Design review of a nanobody against a HIRAN domain-containing protein

A tryptophan set in a loop is the landmark of this site on a HIRAN domain-containing protein from Rhodobacterales. All structures and outcomes here are computed, and none comes from an assay.

Target sequence: MHPLIYSCKLMQTPSDLGRFRLCPGDDLEIGLDDDHVAMLARPRTWASRFVGRGLRPVGRVGSEHEASLRPLVEEGRHMRVRVVNVDGFVDRPEAITISVWVQG

Starting nanobody, numbered sequentially along the chain: EVQLVESGGGLVQPGGSLTLSCAASGSSGSLIGMAWYRQAPGKKRELVAGIVTSGKTAYMDSVKGRFTISRDNAKNSVYLQMNSLRAEDTAVYYCTAEFLDPETGDETEYWGQGTLVTVSS

The two are predicted to dock like this:
């Protein structure tokens, strides 16, 4: 795998982003949501240890990055998205920075 | 939409007991679980106890053995039996309920207005 995006901020994050308890080193899923490339994660609340949680959008990348990612996502290319940095508190994050790696 | 109405708060002496009740009205998706949070002046809000629809429960360490959360099988109602109350249990207690919309995947957390519990001699 090689880096495609070293660092970018997530855009259009949900108002309840703190429920995902994102930390540096966490992996995120990548897919399409409402016809846009989106990063996805499962909520991590007190109930999560008893109830399975679905993947939900946690943000998007800027348009220049989306143009690069979209064909790879559509063809099902093996990719790795990782949280690089979290500004603020885990339960009230102000900004999330990610990296994206791709196979081949 | 869901509305949550708490009741059962009040003034009680140390070592006493109270039962908090929370009734959910309205409709929204599928219930994930219900919980009680509390917040004392100058402190952050904290989970006290939670119960999911399977009946499994979670408690904060300081209330284990003293508090019991339970849920009415036929209703979206939750109860908190509080025994052996201490001064540090003084707080506003909030009922919460979390629902899943199975068609959209959206999760919504509803909060009640809160009910005050004062433990004082």
């Amino acid at each position: 795998m090689h880096p495609l995006i070293y660092s970018c901020k997530l855009m259009q994050t949900p108002s309840d982003l703190g429920r995902f308890r994102l930390c540096p080193g966490d992996d995120l899923e990548i897919g399409l949501d409402d016809d846009h490339v989106a990063m996805l994660a499962r909520p991590r609340t007190w109930a999560s240890r008893f109830v399975g949680r679905g993947l939900r959008p946690v943000g998007r990348v800027g348009s220049e990055h989306e143009a690069s990612l979209r064909p790879l996502v559509e063809e099902g290319r093996h990719m790795r998205v990782r949280v690089v940095n979290v500004d603020g508190f885990v339960d009230r994050p102000e900004a999330i920075t990610i990296s994206v790696w791709v196979q081949g | 939409e869901v509305q949550l109405v708490e009741s059962g708060g009040g003034l009680v002496q140390p070592g006493g007991s109270l039962t908090l009740s929370c009734a959910a009205s309205g409709s929204s998706g599928s219930l994930i679980g219900m919980a009680w949070y509390r917040q004392a002046p100058g402190k952050k809000r904290e989970l006290v106890a939670g119960i999911v629809t399977s009946g499994k429960t979670a408690y904060m360490d300081s209330v284990k053995g003293r508090f019991t959360i339970s849920r009415d099988n036929a209703k979206n109602s939750v109860y908190l039996q509080m025994n052996s109350l201490r001064a540090e249990d003084t707080a506003v207690y909030y009922c919460t309920a979390e629902f899943l919309d199975p068609e959209t995947g959206d999760e919504t957390e509803y909060w009640g207005q809160g009910t005050l519990v004062t433990v004082s001699s």

That tryptophan, W46, forms a hydrophobic patch with target A47, F50 and V51. The binder's V52, in CDR2, spans the patch, while its A35 and L47 meet W46, I32 meets V51, and K56 and A58 meet F50. In CDR3, E98, E107 and E109 form salt bridges among target R19, R53 and R56. Each candidate mutates the parent, meaning the best binder so far.

The first candidate is G33A/D106V, a tighter predicted binder than the parent. In CDR1, A33 adds a methyl group against target W46. In CDR3, V106 rests on target D16, where the aspartate had no steady partner, and E98 gains a hydrogen bond to W46. Either mutation could be responsible, and both carry forward.

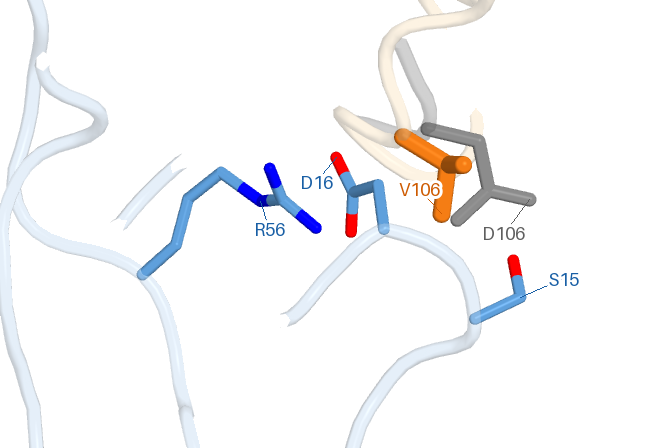
D106V near target S15, D16 and R56, with the old side chain gray, the new one orange and target residues blue. The close-ups each come from a single predicted structure, whose polar contacts are dashed; the description keeps to bonds found in a majority of the models.

Predicted binding after I32V/V106I is stronger. Both new side chains only graze the target, V32 at V51 and R53, and I106 at L40 and L55 instead of D16. The gain may come from their neighbors: binder G105 trades its hydrogen bond to target R56 for backbone pairing with L55, and E107 bonds to the target's G54 backbone. This becomes the parent.

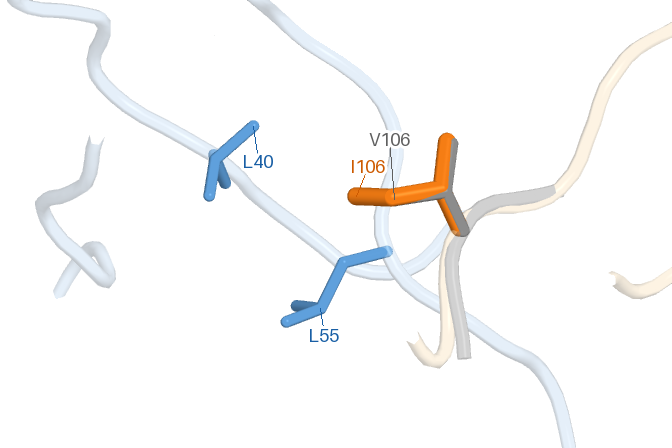
V106I beside target L40 and L55.

Carrying M34Y/I106E, the binder is expected to attach far less firmly. Position 34 only brushes target W46 with either side chain. E106 hydrogen-bonds to target S15 but brings a negative charge up against D16, a plausible penalty, and the backbone pairing with L55 disappears.

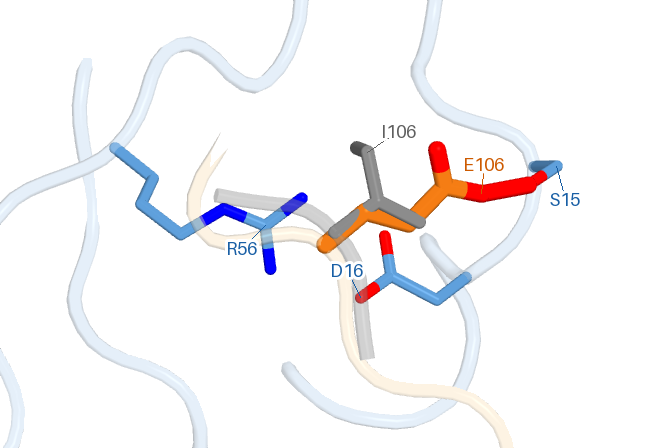
I106E with target S15, D16 and R56.

I106E/E107L is unfavorable for predicted binding. E106 again crowds target D16 with a like charge. L107 gives up the glutamate's salt bridge to target R53, lying instead against R19, P43 and R53 with a backbone hydrogen bond to D16. Binder E98 also loses its bridge to R19.

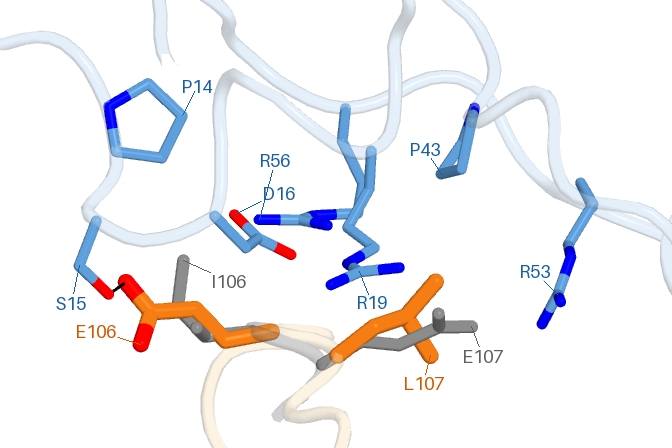
I106E/E107L among target D16, R19, P43 and R53.

Introducing A58P/I106E is predicted to lower binding sharply. P58 touches target F50 as well as W46, but the pose shifts, the pairing with target L55 goes, and E106 sits by D16. That recurring charge is a suspect, though proline may impose its own strain.

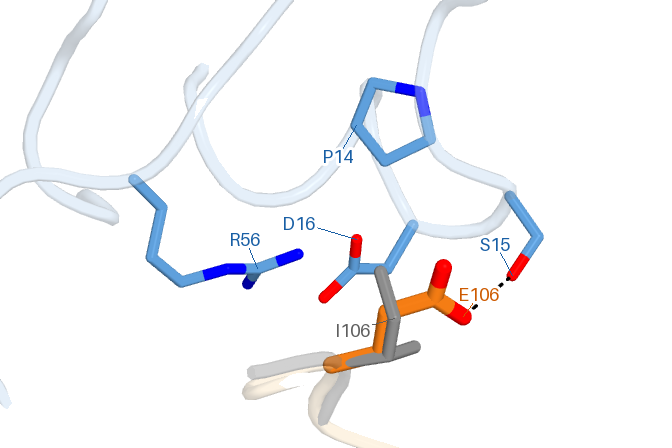
I106E near target P14, S15, D16 and R56.

Set against the parent, G50Q/G105R is far inferior in modelled binding, and the complex cannot be placed reliably. In the parent, G50 lies at the edge of target W46 and G105 pairs with target L55. Either glycine may supply needed room or flexibility, but there are no trustworthy new contacts to tell.

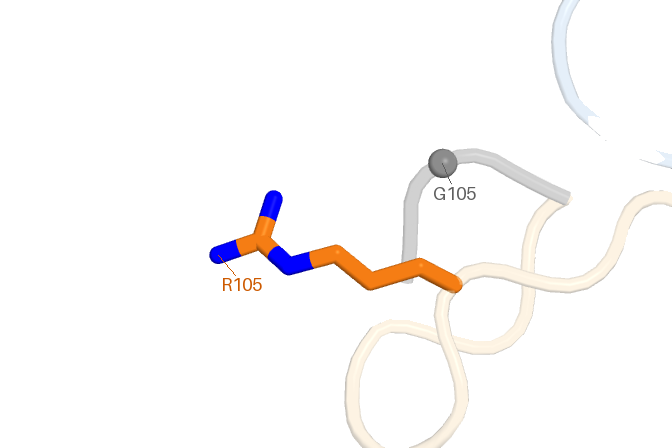
G105R, with no target residue close enough to draw.

The next candidate, E98Y/E109I, is a looser predicted binder than the parent. Y98 only skims target W46 and R53, giving up salt bridges to R19 and R53. I109 leans on target R56 but loses the bridges to R19 and R56. Lost charge pairing probably outweighs the relief of removing E109 from beside target D16.

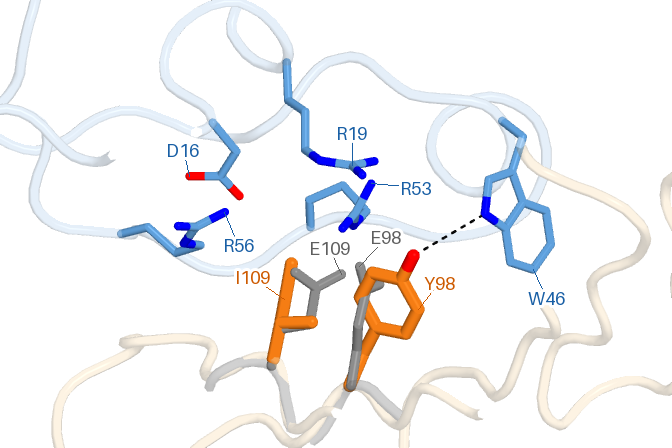
E98Y/E109I with target D16, R19, W46, R53 and R56.

Computed binding after L100E/E107L is stronger. E100 has no lasting contact, where leucine grazed target G54. L107 leaves the target's R53 to R56 stretch, lies against R19 and P43, and bonds through its backbone to D16. Binder I106 settles on D16, G105 returns to target R56, and A58 reaches target F50. The contacts point to L107, which appeared earlier beside E106, but E100 may contribute. Both mutations enter the parent.

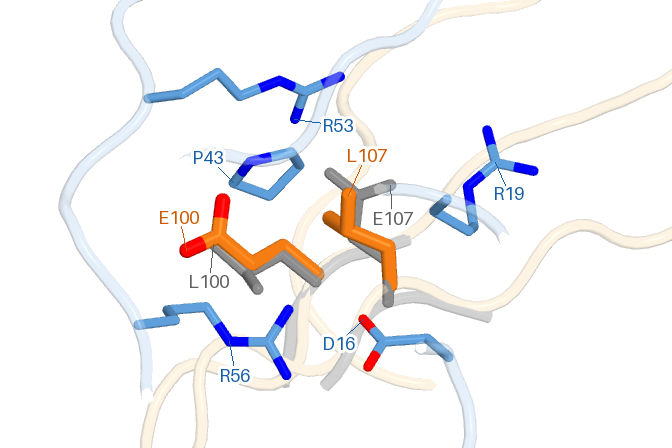
L100E/E107L with target D16, R19, P43, R53 and R56.

With I106E/L107E, the binder is expected to hold far less firmly. E107 forms salt bridges with target R19 and R53 but loses the leucine's contact with P43, and both new glutamates sit close to target D16. Pairing with arginines apparently cannot offset so much clustered negative charge.

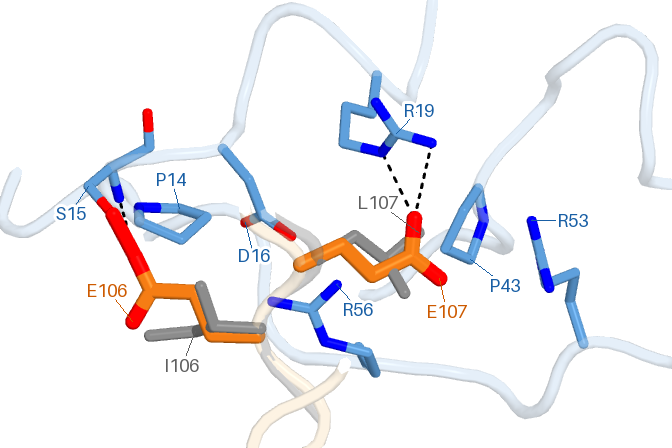
I106E/L107E among target S15, D16, R19 and R53.

A58V/E98G is strongly unfavorable for predicted binding and yields no dependable pose. Glycine removes the carboxylate that paired with target R19 and R53, while valine adds bulk where alanine met target W46 and F50. Either could be the cause.

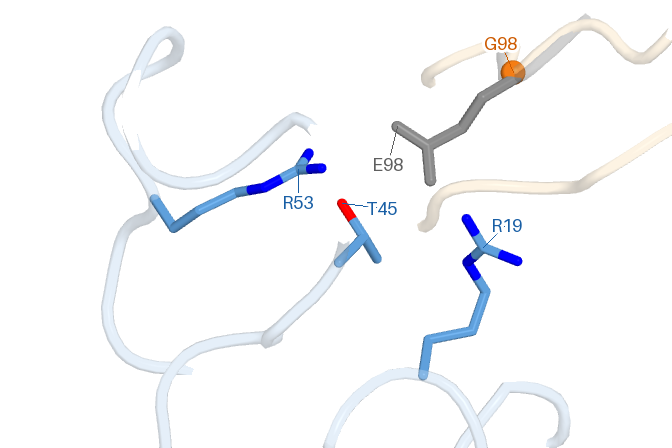
E98G laid onto the parent's pose, near target R19, T45 and R53.

Introducing M34Y/L107N greatly lowers modelled binding. Y34, like the methionine, hardly reaches target W46. N107 keeps the backbone bond to target D16 and adds a hydrogen bond to R19, but lets go of P43. That nonpolar contact may matter, although Y34 could carry a cost within the nanobody itself.

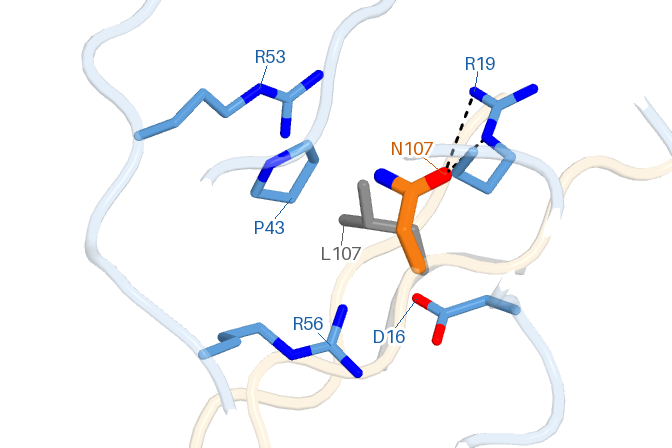
L107N beside target D16, R19 and P43.

Compared with the parent, V32L/I106K is far inferior in predicted binding. L32 touches target V51 as valine did. K106 stays against target D16 and hydrogen-bonds to S15, but forms no salt bridge despite its positive charge. The contacts do not explain so large a loss.

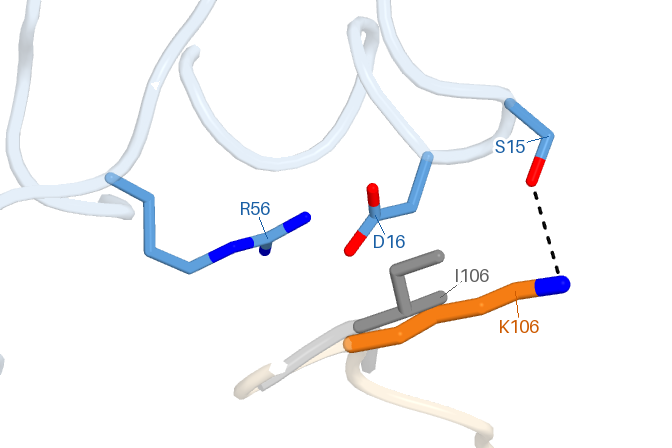
I106K with target S15, D16 and R56.

Candidate G50F/V52L is a much looser predicted binder. The new phenylalanine meets the target's own F50, while L52 retains only V51 of the patch that valine spanned. Target W46 leaves binder L47 and A58 for Y37 and T96, suggesting that the added bulk displaces it from its seat.

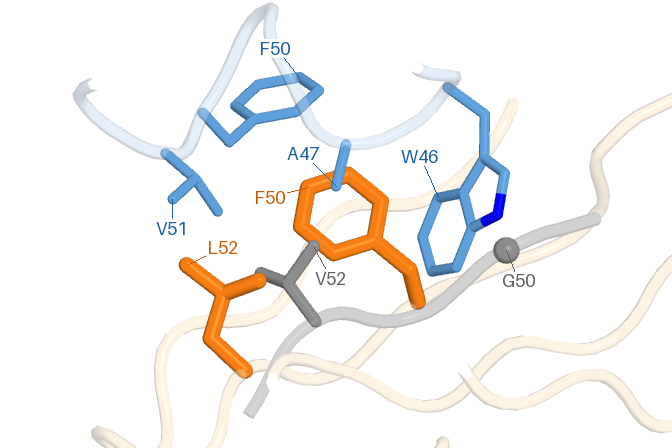
G50F/V52L against target W46, A47, F50 and V51.

Expected binding after V32M/I106Y is much weaker. M32 makes only glancing contact with target V51 and R53, where valine sat against V51. Y106 keeps target D16 and extends to P14. The looser fit at V51 or the ring's bulk may be responsible.

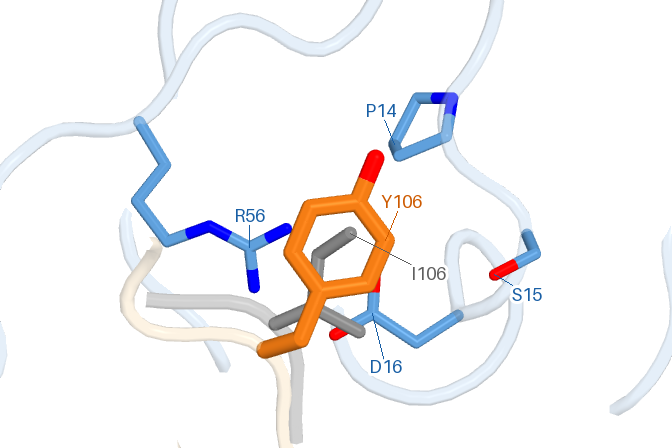
I106Y near target P14, S15, D16 and R56.

Carrying F99Y/E100R, the binder is predicted to attach much less firmly. Neither position touches the target steadily before or after, so contacts offer no explanation. An altered CDR3 shape is possible, as is repulsion between the new arginine and an arginine-rich site.

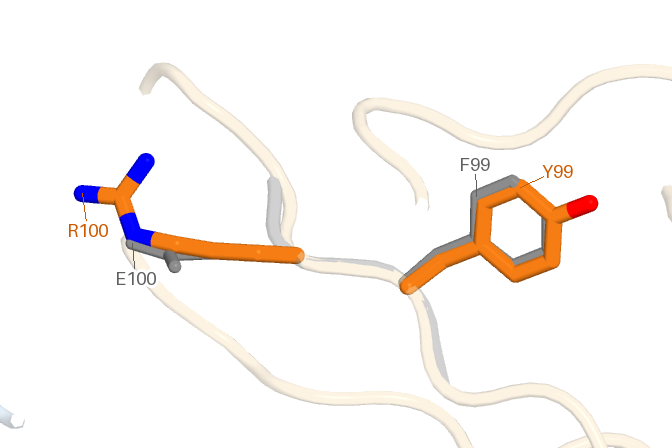
F99Y/E100R, with no target residue within drawing range.

V52L/I106E is highly unfavorable for computed binding. L52 keeps target W46 and V51 but loses A47 and F50, and binder V32 and A58 come away from V51 and W46 respectively. E106 again puts an acid beside target D16, so both regions of the interface may suffer.

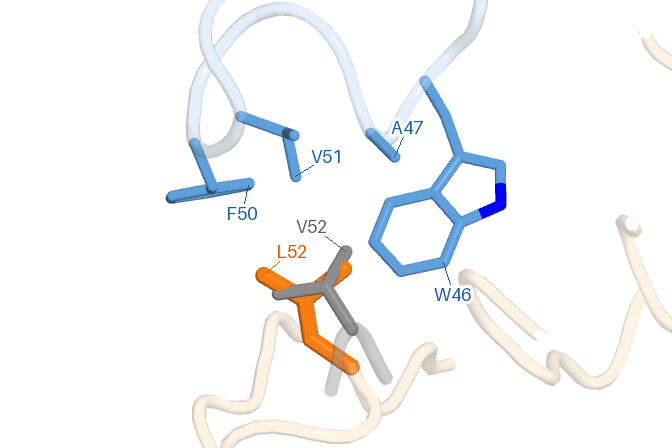
V52L against target W46, A47, F50 and V51.

Introducing K56R/L107E is expected to cut binding steeply. The binder's new arginine lies on target F50 as the lysine did. E107 retains target P43 and bridges to R19 and R53, yet sits close to D16. Touching P43 therefore seems insufficient, and leucine's nonpolar character may be what counts, though K56R cannot be excluded.

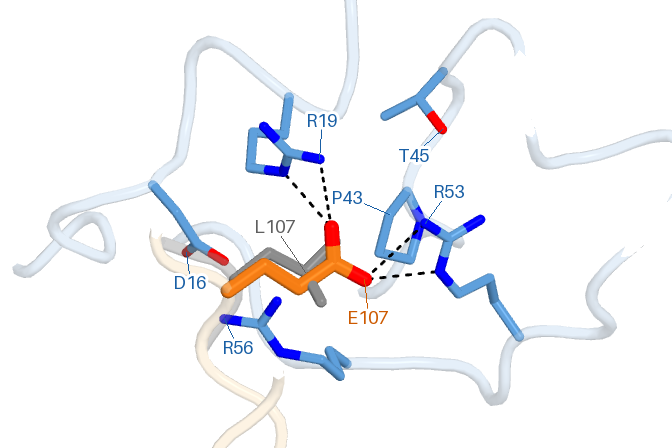
L107E among target D16, R19, P43 and R53.

Against the parent, G50F/A58W is inferior in predicted binding. The new phenylalanine covers target W46, A47 and F50, and W58 meets target R49 and F50. However, binder L47, V52 and position 58 all lose W46, and V52 also loses target A47. The rings appear to replace a better fit made by smaller residues.

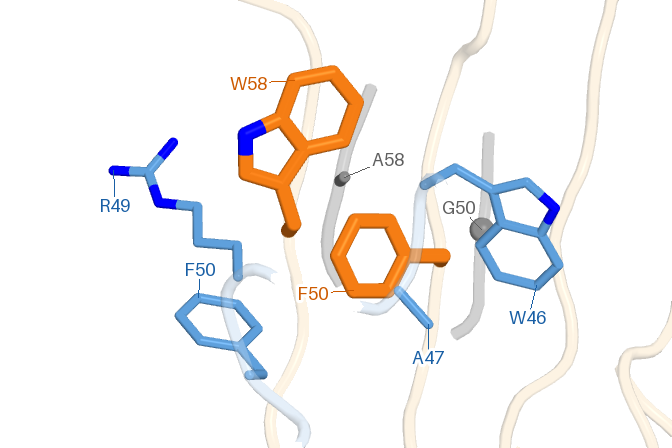
G50F/A58W with target W46, A47, R49 and F50.

The best design overall is the parent carrying I32V/G33A/L100E/D106I/E107L. Its interface is modelled with confidence, and its predicted binding is far stronger than the starting nanobody's.

Final sequence: EVQLVESGGGLVQPGGSLTLSCAASGSSGSLVAMAWYRQAPGKKRELVAGIVTSGKTAYMDSVKGRFTISRDNAKNSVYLQMNSLRAEDTAVYYCTAEFEDPETGILTEYWGQGTLVTVSS

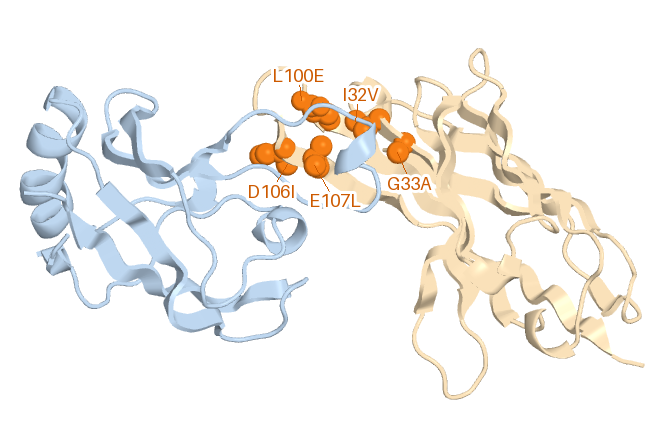
The final complex, with the target pale blue, the binder pale orange and side chains that differ from the start as orange spheres.

At the target's W46 patch, the predictions favor compact nonpolar side chains: binder A33, A35, L47 and A58 around the tryptophan, V52 across the patch and V32 at its V51 end, with K56 lying on target F50 and glycine leaving room at binder position 50. In CDR3, they favor E98 paired with target R19 and R53, and E109 paired with R19. Between those acids, they favor G105 bonding through its backbone to target R56, aliphatic I106 on target D16, and L107 on target R19 and P43.

The predictions disfavor extra bulk at binder positions 50, 52 and 58, removal of the acids at 98 and 109, charged or aromatic residues at 106, and polar replacements for L107. Every candidate pairs two mutations, so these single-position preferences remain inferences. The most repeated warning is against an acid beside target D16, however many arginines lie nearby.